Nanobody variants against translation initiation factor 2 subunit alpha

The target is translation initiation factor 2 subunit alpha from Pyrococcus abyssi: AREYPEEGEFVVATVKRIHNYGAFLELDEYPGKEAFMHISEVASTWVRNIRDYLKEGQKVVAKVIRVDPRKGHIDLSLRRVTQQQRKAKLQEFKRAQKAENLLKLAAEKLGKDFETAWREVWVPLEEEWGEVYAAFEDAAKDGIDVLKGHVPDEWLPVLKEIIDNYVEVPTVTIDAEFEITVPKPNGVEIIKEALIRARDRANKEKDVEVKFTYLGAPRYRIDITAPDYYKAEEVLESIAEEILRVIKEAGGEATLLRKEK

Our starting nanobody, numbered sequentially like the target, is: QVQLQESGGGLVQAGGSLRLSCAASGDMFRTFAMGWYRQAPGKEREFVAAITSGGSTFYADSVKGRFTISRDNAKNTVYLQMNSLKPEDTAVYYCAASLGGYWAEAVPDEYDMWGQGTQVTVSS

Computed backbone of the complex, before any changes:
């Protein structure tokens, strides 16, 4: 782990003190390091009052524009960070904080100090996945066994418990429409029952969620959320096959309308 | 999976007060940042208040001075005290939790878990 950030690095920093000529910030990712942001680096426009842009205690994403380890000087810029760069860095920081908090809980449950958890779990997972939270997401998706061989086996049961409780699988959502008619006095109930049955069966699958929305006769929208597009399409095909069969058996008609991609 | 359960909503006259509670299941409450959001019919969900794991508080401008967020780690509960209520405060209020323990304005996925919501209606 580096003691100082590199020039050009994007960092998360917390505003500590504000003066008319600039602000001093703590580097959240570099414990004990303080940096300075000159007022000219706060925004791309003329800054009359720095307190219009910065508040004490505020977290910001800043670009490191100068590091002098001999003098302990670190200079930051807010104006040199694009909105896209800010969002990406904050997302990375948030995911790292989530992973750290989950690992702290795992260590508590296993009776180990956090330094041991860092060495035995954090470091190997960061090395292999590039990001510890990504390893946790893979374990949530594909099961805890993806971590075998990377961390000591004693961690696996507690990590499984914590991941199952706190880590959601990344998902995608697709949608499609059905046109459904049943020319009978109880046709609406027949359609409703078929949709509910298909939805409830699909929702029993891990990490799959299906919703139907009535759009006005004869149109119904289906939204499918699943771990990836291949699974989502598989679920759609299965549901469509069931609905088309059940509605035809009831004397109706159903058609799946797909949006072109 | 962690559950968040809101309570304390209801009907109140303008100028009145309500206290919302949100109880969290599980054993990580002390590490969560907790927040309240609200959504009026036909509008987007909007930020109301947040409290970090360390106790720092943040408020939307529209509620500053009238609402107070607090937490009780022993009870795994976050509270929203709402005073001087206005008809514009009518909405479904949602409790949210962030595993990261920090609040950062405008982070799209800042909150990992959401409650079911509780209705607050403020009559004229």
């Amino acid at each position: 782990a580096r003691e100082y950030p590199e020039e050009g690095e994007f960092v998360v920093a917390t505003v500590k003190r504000i003066h008319n000529y600039g602000a001093f910030l703590e580097l959240d990712e570099y414990p004990g390091k303080e940096a300075f942001m000159h007022i000219s680096e706060v925004a791309s426009t003329w800054v009359r009052n720095i307190r219009d842009y910065l508040k004490e205690g505020q977290k910001v994403v800043a670009k490191v524009i100068r590091v002098d380890p001999r003098k302990g000087h670190i200079d930051l810029s807010l104006r040199r960070v694009t909105q896209q760069q800010r969002k990406a860095k904050l997302q990375e920081f948030k995911r790292a904080q989530k992973a750290e908090n989950l690992l702290k809980l795992a260590a508590e449950k296993l009776g180990k100090d956090f330094e041991t958890a860092w060495r035995e779990v954090w470091v190997p997972l960061e090395e292999e996945w590039g990001e510890v939270y990504a390893a946790f997401e893979d374990a949530a998706k594909d099961g805890i066994d993806v971590l075998k061989g990377h961390v000591p086996d004693e961690w696996l049961p507690v990590l499984k418990e914590i991941i199952d409780n706190y880590v959601e699988v990344p998902t995608v959502t697709i949608d499609a429409e059905f046109e459904i008619t049943v020319p009978k006095p109880n046709g609406v109930e027949i359609i409703k029952e078929a949709l509910i049955r298909a939805r409830d069966r699909a929702n029993k699958e891990k990490d799959v969620e299906v919703k139907f929305t009535y759009l006005g006769a004869p149109r119904y929208r289906i939204d499918i959320t699943a771990p990836d597009y291949y699974k989502a399409e598989e679920v759609l095909e299965s549901i469509a096959e069931e609905i088309l069969r059940v509605i035809k058996e009831a004397g109706g008609e159903a058609t799946l309308l797909r949006k072109e991609k | 999976q962690v559950q968040l359960q809101e309570s304390g909503g209801g009907l109140v006259q303008a100028g009145g007060s309500l206290r919302l509670s949100c109880a969290a299941s599980g054993d990580m409450f002390r590490t969560f940042a907790m927040g309240w959001y609200r959504q009026a019919p036909g509008k987007e969900r909007e930020f109301v208040a947040a409290i970090t794991s360390g106790g720092s508080t943040f408020y939307a401008d529209s509620v500053k001075g009238r609402f107070t967020i607090s937490r009780d780690n022993a009870k795994n509960t976050v509270y929203l005290q709402m005073n001087s209520l206005k008809p514009e405060d009518t909405a479904v209020y949602y409790c949210a939790a962030s595993l990261g323990g920090y609040w950062a304005e405008a982070v799209p996925d800042e909150y990992d878990m959401w409650g079911q919501g509780t209705q607050v209606t403020v009559s004229s």

Every structure and binding effect here is computed, and none is measured.

1. We begin with F32W and A106S, for which the model predicts impaired binding. In the binder, Phe32 of CDR1 only grazes the target's Tyr166, and Ala106 of CDR3 has no lasting contact. The variant cannot be placed reliably on the target, so we cannot say which mutation matters or why. The starting design remains our parent, the best so far, on which we build.

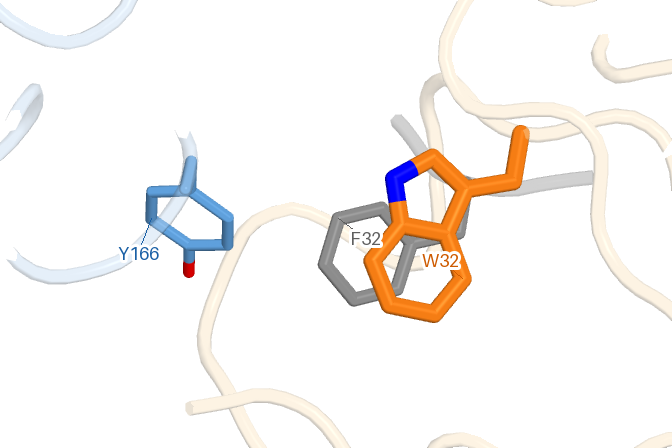
Binder mutation F32W beside target Tyr166, with the old side chain in gray, the new one in orange and the target in blue. In every panel, a dashed line is a polar contact in that particular model; only those that persist from model to model count as bonds in the text.

2. With M28S and A106W in place, the binder is predicted to hold the target more loosely. Its Met28, in CDR1, lies against Asn101, Leu102, Leu105 and Tyr166, a largely hydrophobic patch on the target's helices. A small, polar serine would probably leave that patch uncovered. But the bulky Trp106 arrives with it, and we have no trustworthy structure to inspect. We keep the parent.

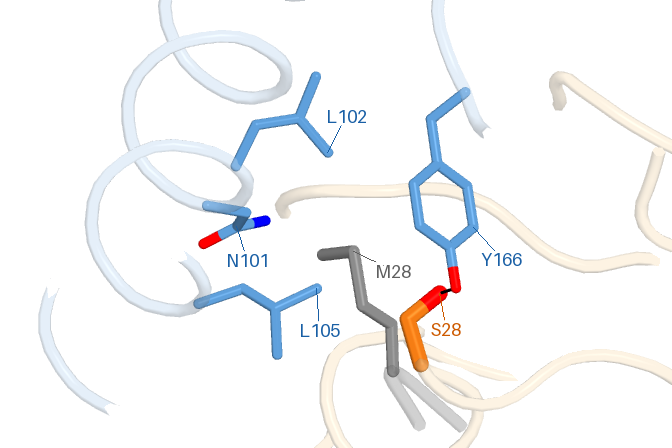
M28S with target residues Asn101, Leu102, Leu105 and Tyr166.

3. A104F and A106D, both in CDR3, are together expected to improve binding. Neither alanine has a steady partner. Now Phe104 rests against the target's Val12, Lys59, Leu90 and Phe93, while Asp106 forms a salt bridge with target Arg86. A ring on a mostly nonpolar surface and an acid beside a base both make chemical sense, though this step cannot divide the credit. We carry both forward.

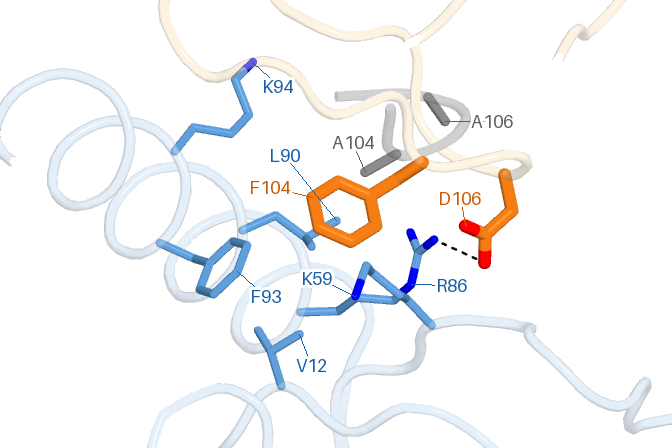
A104F and A106D among target residues Val12, Lys59, Arg86, Leu90 and Phe93.

4. After E110Q, also in CDR3, predicted binding is better than the parent's. Glu110 hydrogen-bonds to target Gln91 and leans on target Lys94, whereas Gln110 merely brushes that lysine. Elsewhere, the binder's Glu105 gains a salt bridge to target Lys55, and its Asp106 loses the one to target Arg86. These trades do not readily explain the gain. Gln110 joins the parent.

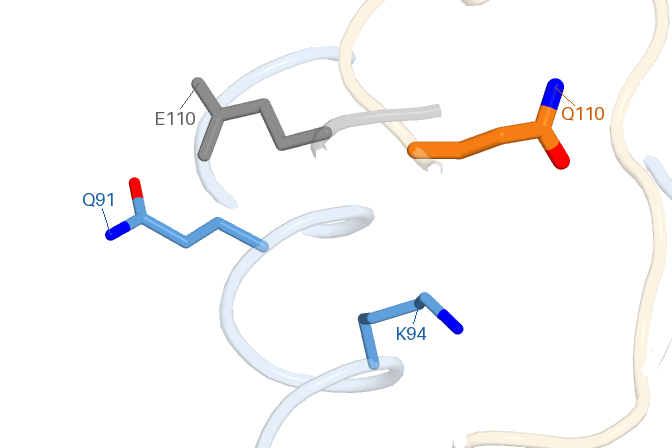
E110Q beside the target's Gln91 and Lys94.

5. For M28F, the model reports weaker binding. Of the methionine's partners on the target, the ring keeps Leu105 and gives up Asn101, Leu102 and Tyr166, meeting Glu108 instead. Being hydrophobic is apparently not enough: a flexible chain may follow this surface in a way a rigid ring cannot. Met28 stays.

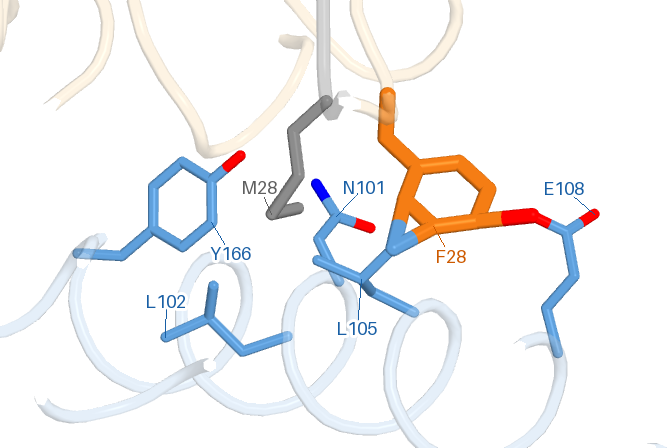
M28F with target residues Asn101, Leu102, Leu105, Glu108 and Tyr166.

6. Once G100N is made in CDR3, the binder is predicted to bind less tightly. Gly100 skims the target's Gln97, Lys98 and Asn101, while Asn100 makes fuller contact with target Lys94 and Gln97. However, binder Thr31 eases off target Asn101, and binder Glu105 loses its salt bridge. The amide may be an awkward fit against this helix, but the contacts do not settle it. The parent is unchanged.

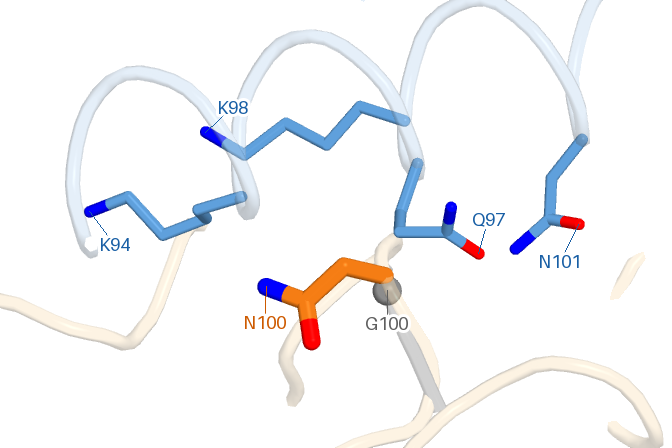
G100N facing target residues Lys94, Gln97, Lys98 and Asn101.

7. G26L, in CDR1, is expected to weaken binding sharply. Glycine and leucine alike hardly reach target Tyr166, so look at their neighbours in the binder. Asp27 loses a hydrogen bond to that tyrosine and comes near the like charge of target Glu161, while Met28 lets go of target Leu102 and Tyr166. Glycine probably permits a loop shape that leucine disfavors. We keep the glycine.

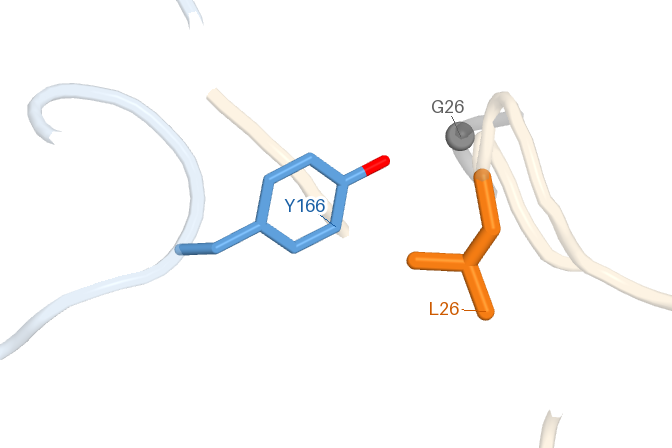
G26L beside the target's Tyr166.

8. With G100S, computed binding surpasses the parent's. Where the glycine only skims the helix, Ser100 sits against target Lys94 and makes a backbone hydrogen bond to target Asn101. A small polar side chain may fit here more easily than asparagine. Notice that binder Thr31 and Glu105 lose the same contacts as in step 6, so those losses alone cannot explain that result. Ser100 goes forward.

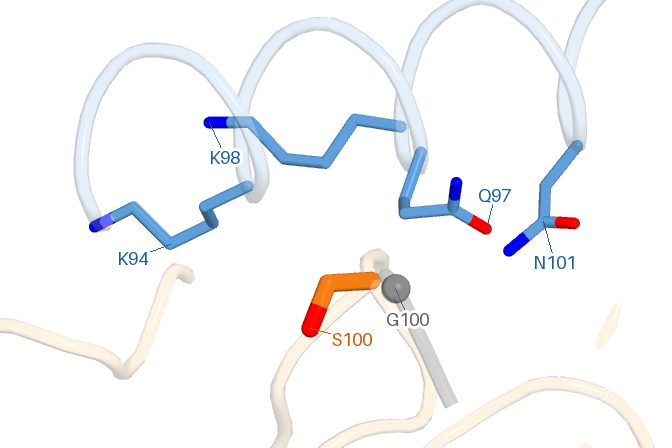
G100S facing target residues Lys94, Gln97, Lys98 and Asn101.

9. For the CDR3 pair S98E and Y102W, the model points to poorer binding. Ser98 has no regular contact, while Glu98 forms salt bridges with the target's Lys94 and Lys98. Trp102 keeps the tyrosine's target partners, Lys59, Phe93 and Gln97. Binder Asp109 does lose its backbone hydrogen bond to Lys94, but the contacts offer no clear explanation. Added salt bridges are no guarantee, and we keep neither mutation.

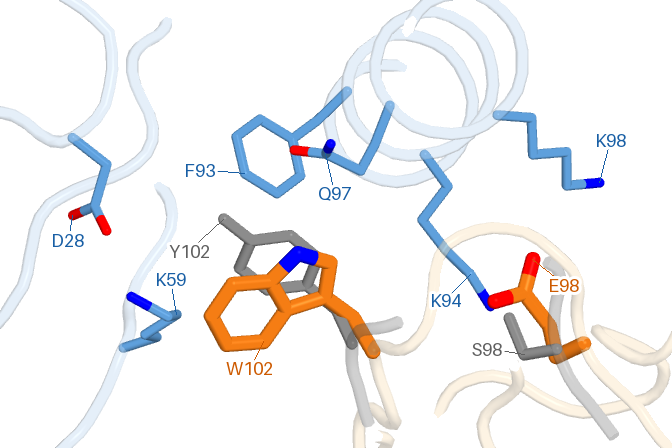
S98E and Y102W among target residues Lys59, Phe93, Lys94, Gln97 and Lys98.

10. Given T31S and F104A, the binder has a looser predicted grip. In CDR1, Ser31 settles against target Asn101, which Thr31 only brushes. Ala104, however, retains none of the ring's contacts with target Lys59, Leu90 and Phe93. Losing that nonpolar cover is the likelier cause, in agreement with step 3, although neither step changes position 104 alone. The parent stands.

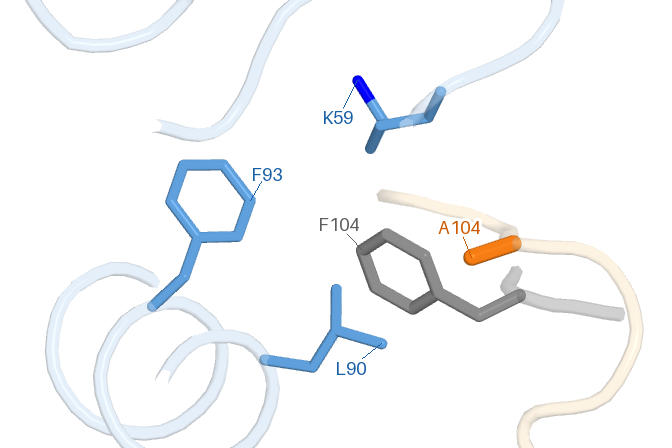
F104A with the target's Lys59, Leu90 and Phe93.

11. S98D and M113Y, both in CDR3, are expected to strengthen binding. Neither old residue engages the target consistently. Asp98 now forms a salt bridge with target Lys94, and Tyr113 lies against target Tyr166 and hydrogen-bonds to its backbone, a double role suited to a ring bearing a hydroxyl. The whole binder shifts, bringing its Leu99 onto target Leu102 and parting its Arg30 from target Glu108. Either mutation could drive the gain, and both enter the parent.

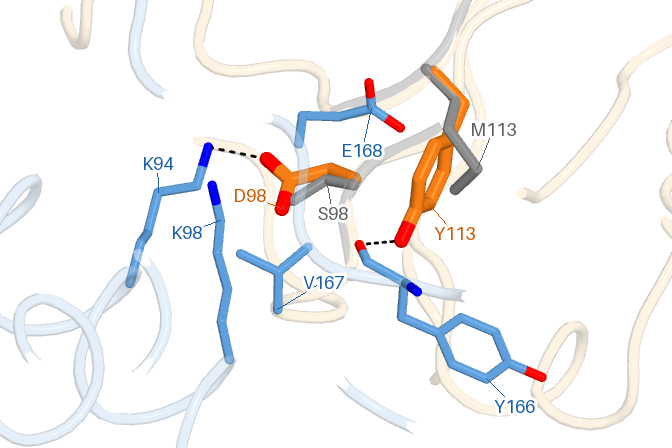
S98D and M113Y near target Lys94, Lys98 and Tyr166, with the old binder laid onto the new pose.

12. After M28W and D98W, modelled binding falls far below the parent's. Trp28 holds target Tyr166 but abandons Asn101, Leu102 and Leu105 in the same patch. Trp98 gives up the salt bridge to target Lys94 and finds no stable replacement, and the binder shifts. Poor fit at one site and lost charge at the other may both contribute. We discard the pair.

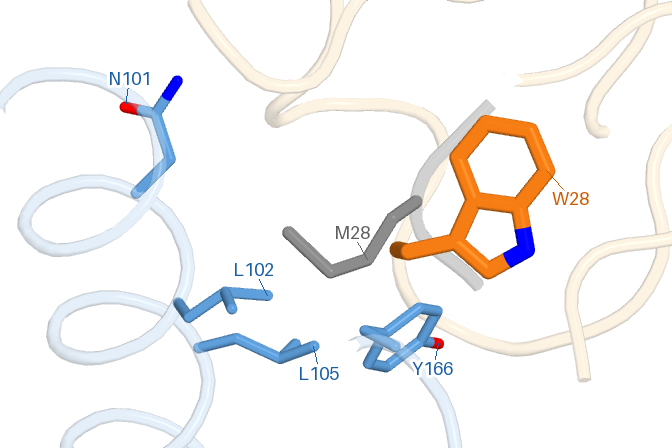
M28W with target residues Asn101, Leu102, Leu105 and Tyr166.

13. The calculation for S100T with Y102E gives reduced binding. Thr100 keeps the serine's contacts and adds target Gln97 and Asn101. Glu102 forms a salt bridge with target Lys59 but lacks the tyrosine's contact with target Phe93 and Gln97, and binder Asp98 loses its own salt bridge. The new charge pair may not repay the missing ring, though we cannot rule out the threonine. Neither is retained.

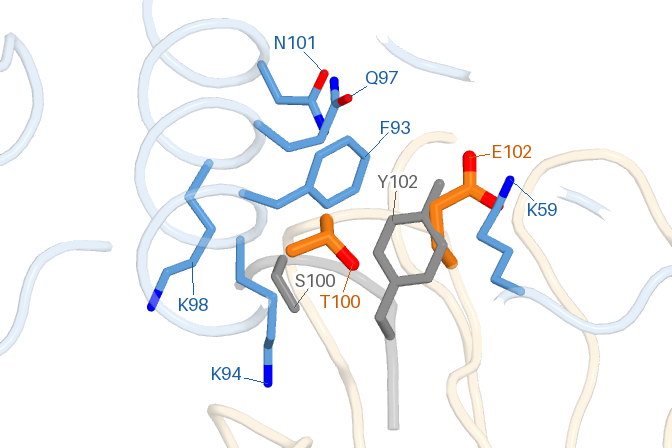
S100T and Y102E among target residues Lys59, Phe93, Lys94, Gln97, Lys98 and Asn101.

14. With P108L in CDR3, the binder is predicted to bind about as before. Pro108 just reaches target Gln91, whereas Leu108 rests on target Lys87. Nearby, binder Asp106 trades its salt bridge with target Arg86 for a backbone hydrogen bond to target Gln83. Gains and losses plausibly cancel, and Pro108 stays.

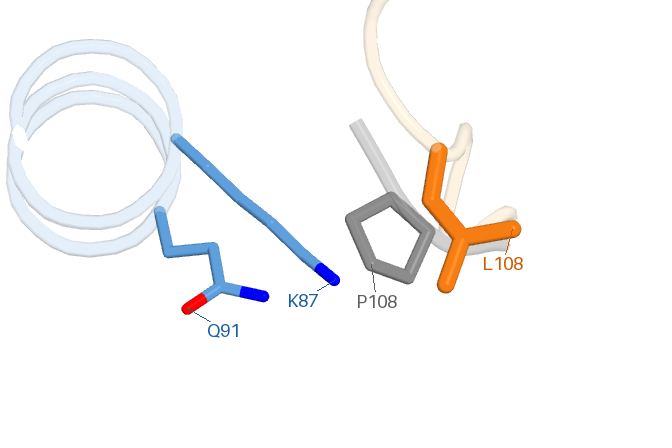
P108L beside the target's Lys87 and Gln91.

Our best design is therefore the one from step 11, carrying S98D, G100S, A104F, A106D, E110Q and M113Y. Its interface is modelled with confidence, and its predicted binding is far better than the start's.

Here is its sequence: QVQLQESGGGLVQAGGSLRLSCAASGDMFRTFAMGWYRQAPGKEREFVAAITSGGSTFYADSVKGRFTISRDNAKNTVYLQMNSLKPEDTAVYYCAADLSGYWFEDVPDQYDYWGQGTQVTVSS

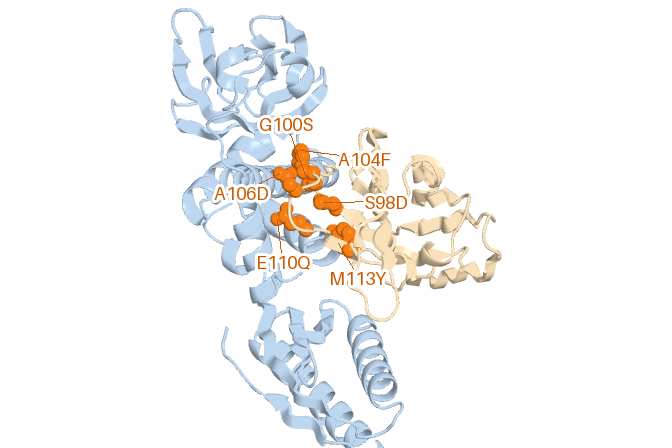
The final complex, with the target pale blue, the binder pale orange and side chains that differ from the start as orange spheres.

So what does this target want? In the binder's CDR1, the predictions favor glycine at 26 and a flexible methionine at 28, covering target Leu102, Leu105 and Tyr166. In CDR3, they favor aromatic rings at 102 and 104 around target Lys59 and Phe93, and tyrosine at 113 against target Tyr166. They also favor a small serine at 100, glutamine at 110, and aspartates at 98 and 106 facing target Lys94 and Arg86. Support for the rings and aspartates comes from paired mutations. The binder's unchanged Leu99 and Val107 add nonpolar contact, and its Asp112 pairs with target Lys98.

The predictions argue against leucine at binder position 26, rings at 28 and asparagine at 100, and, less directly, against stripping the rings from 102 or 104, even in exchange for a salt bridge.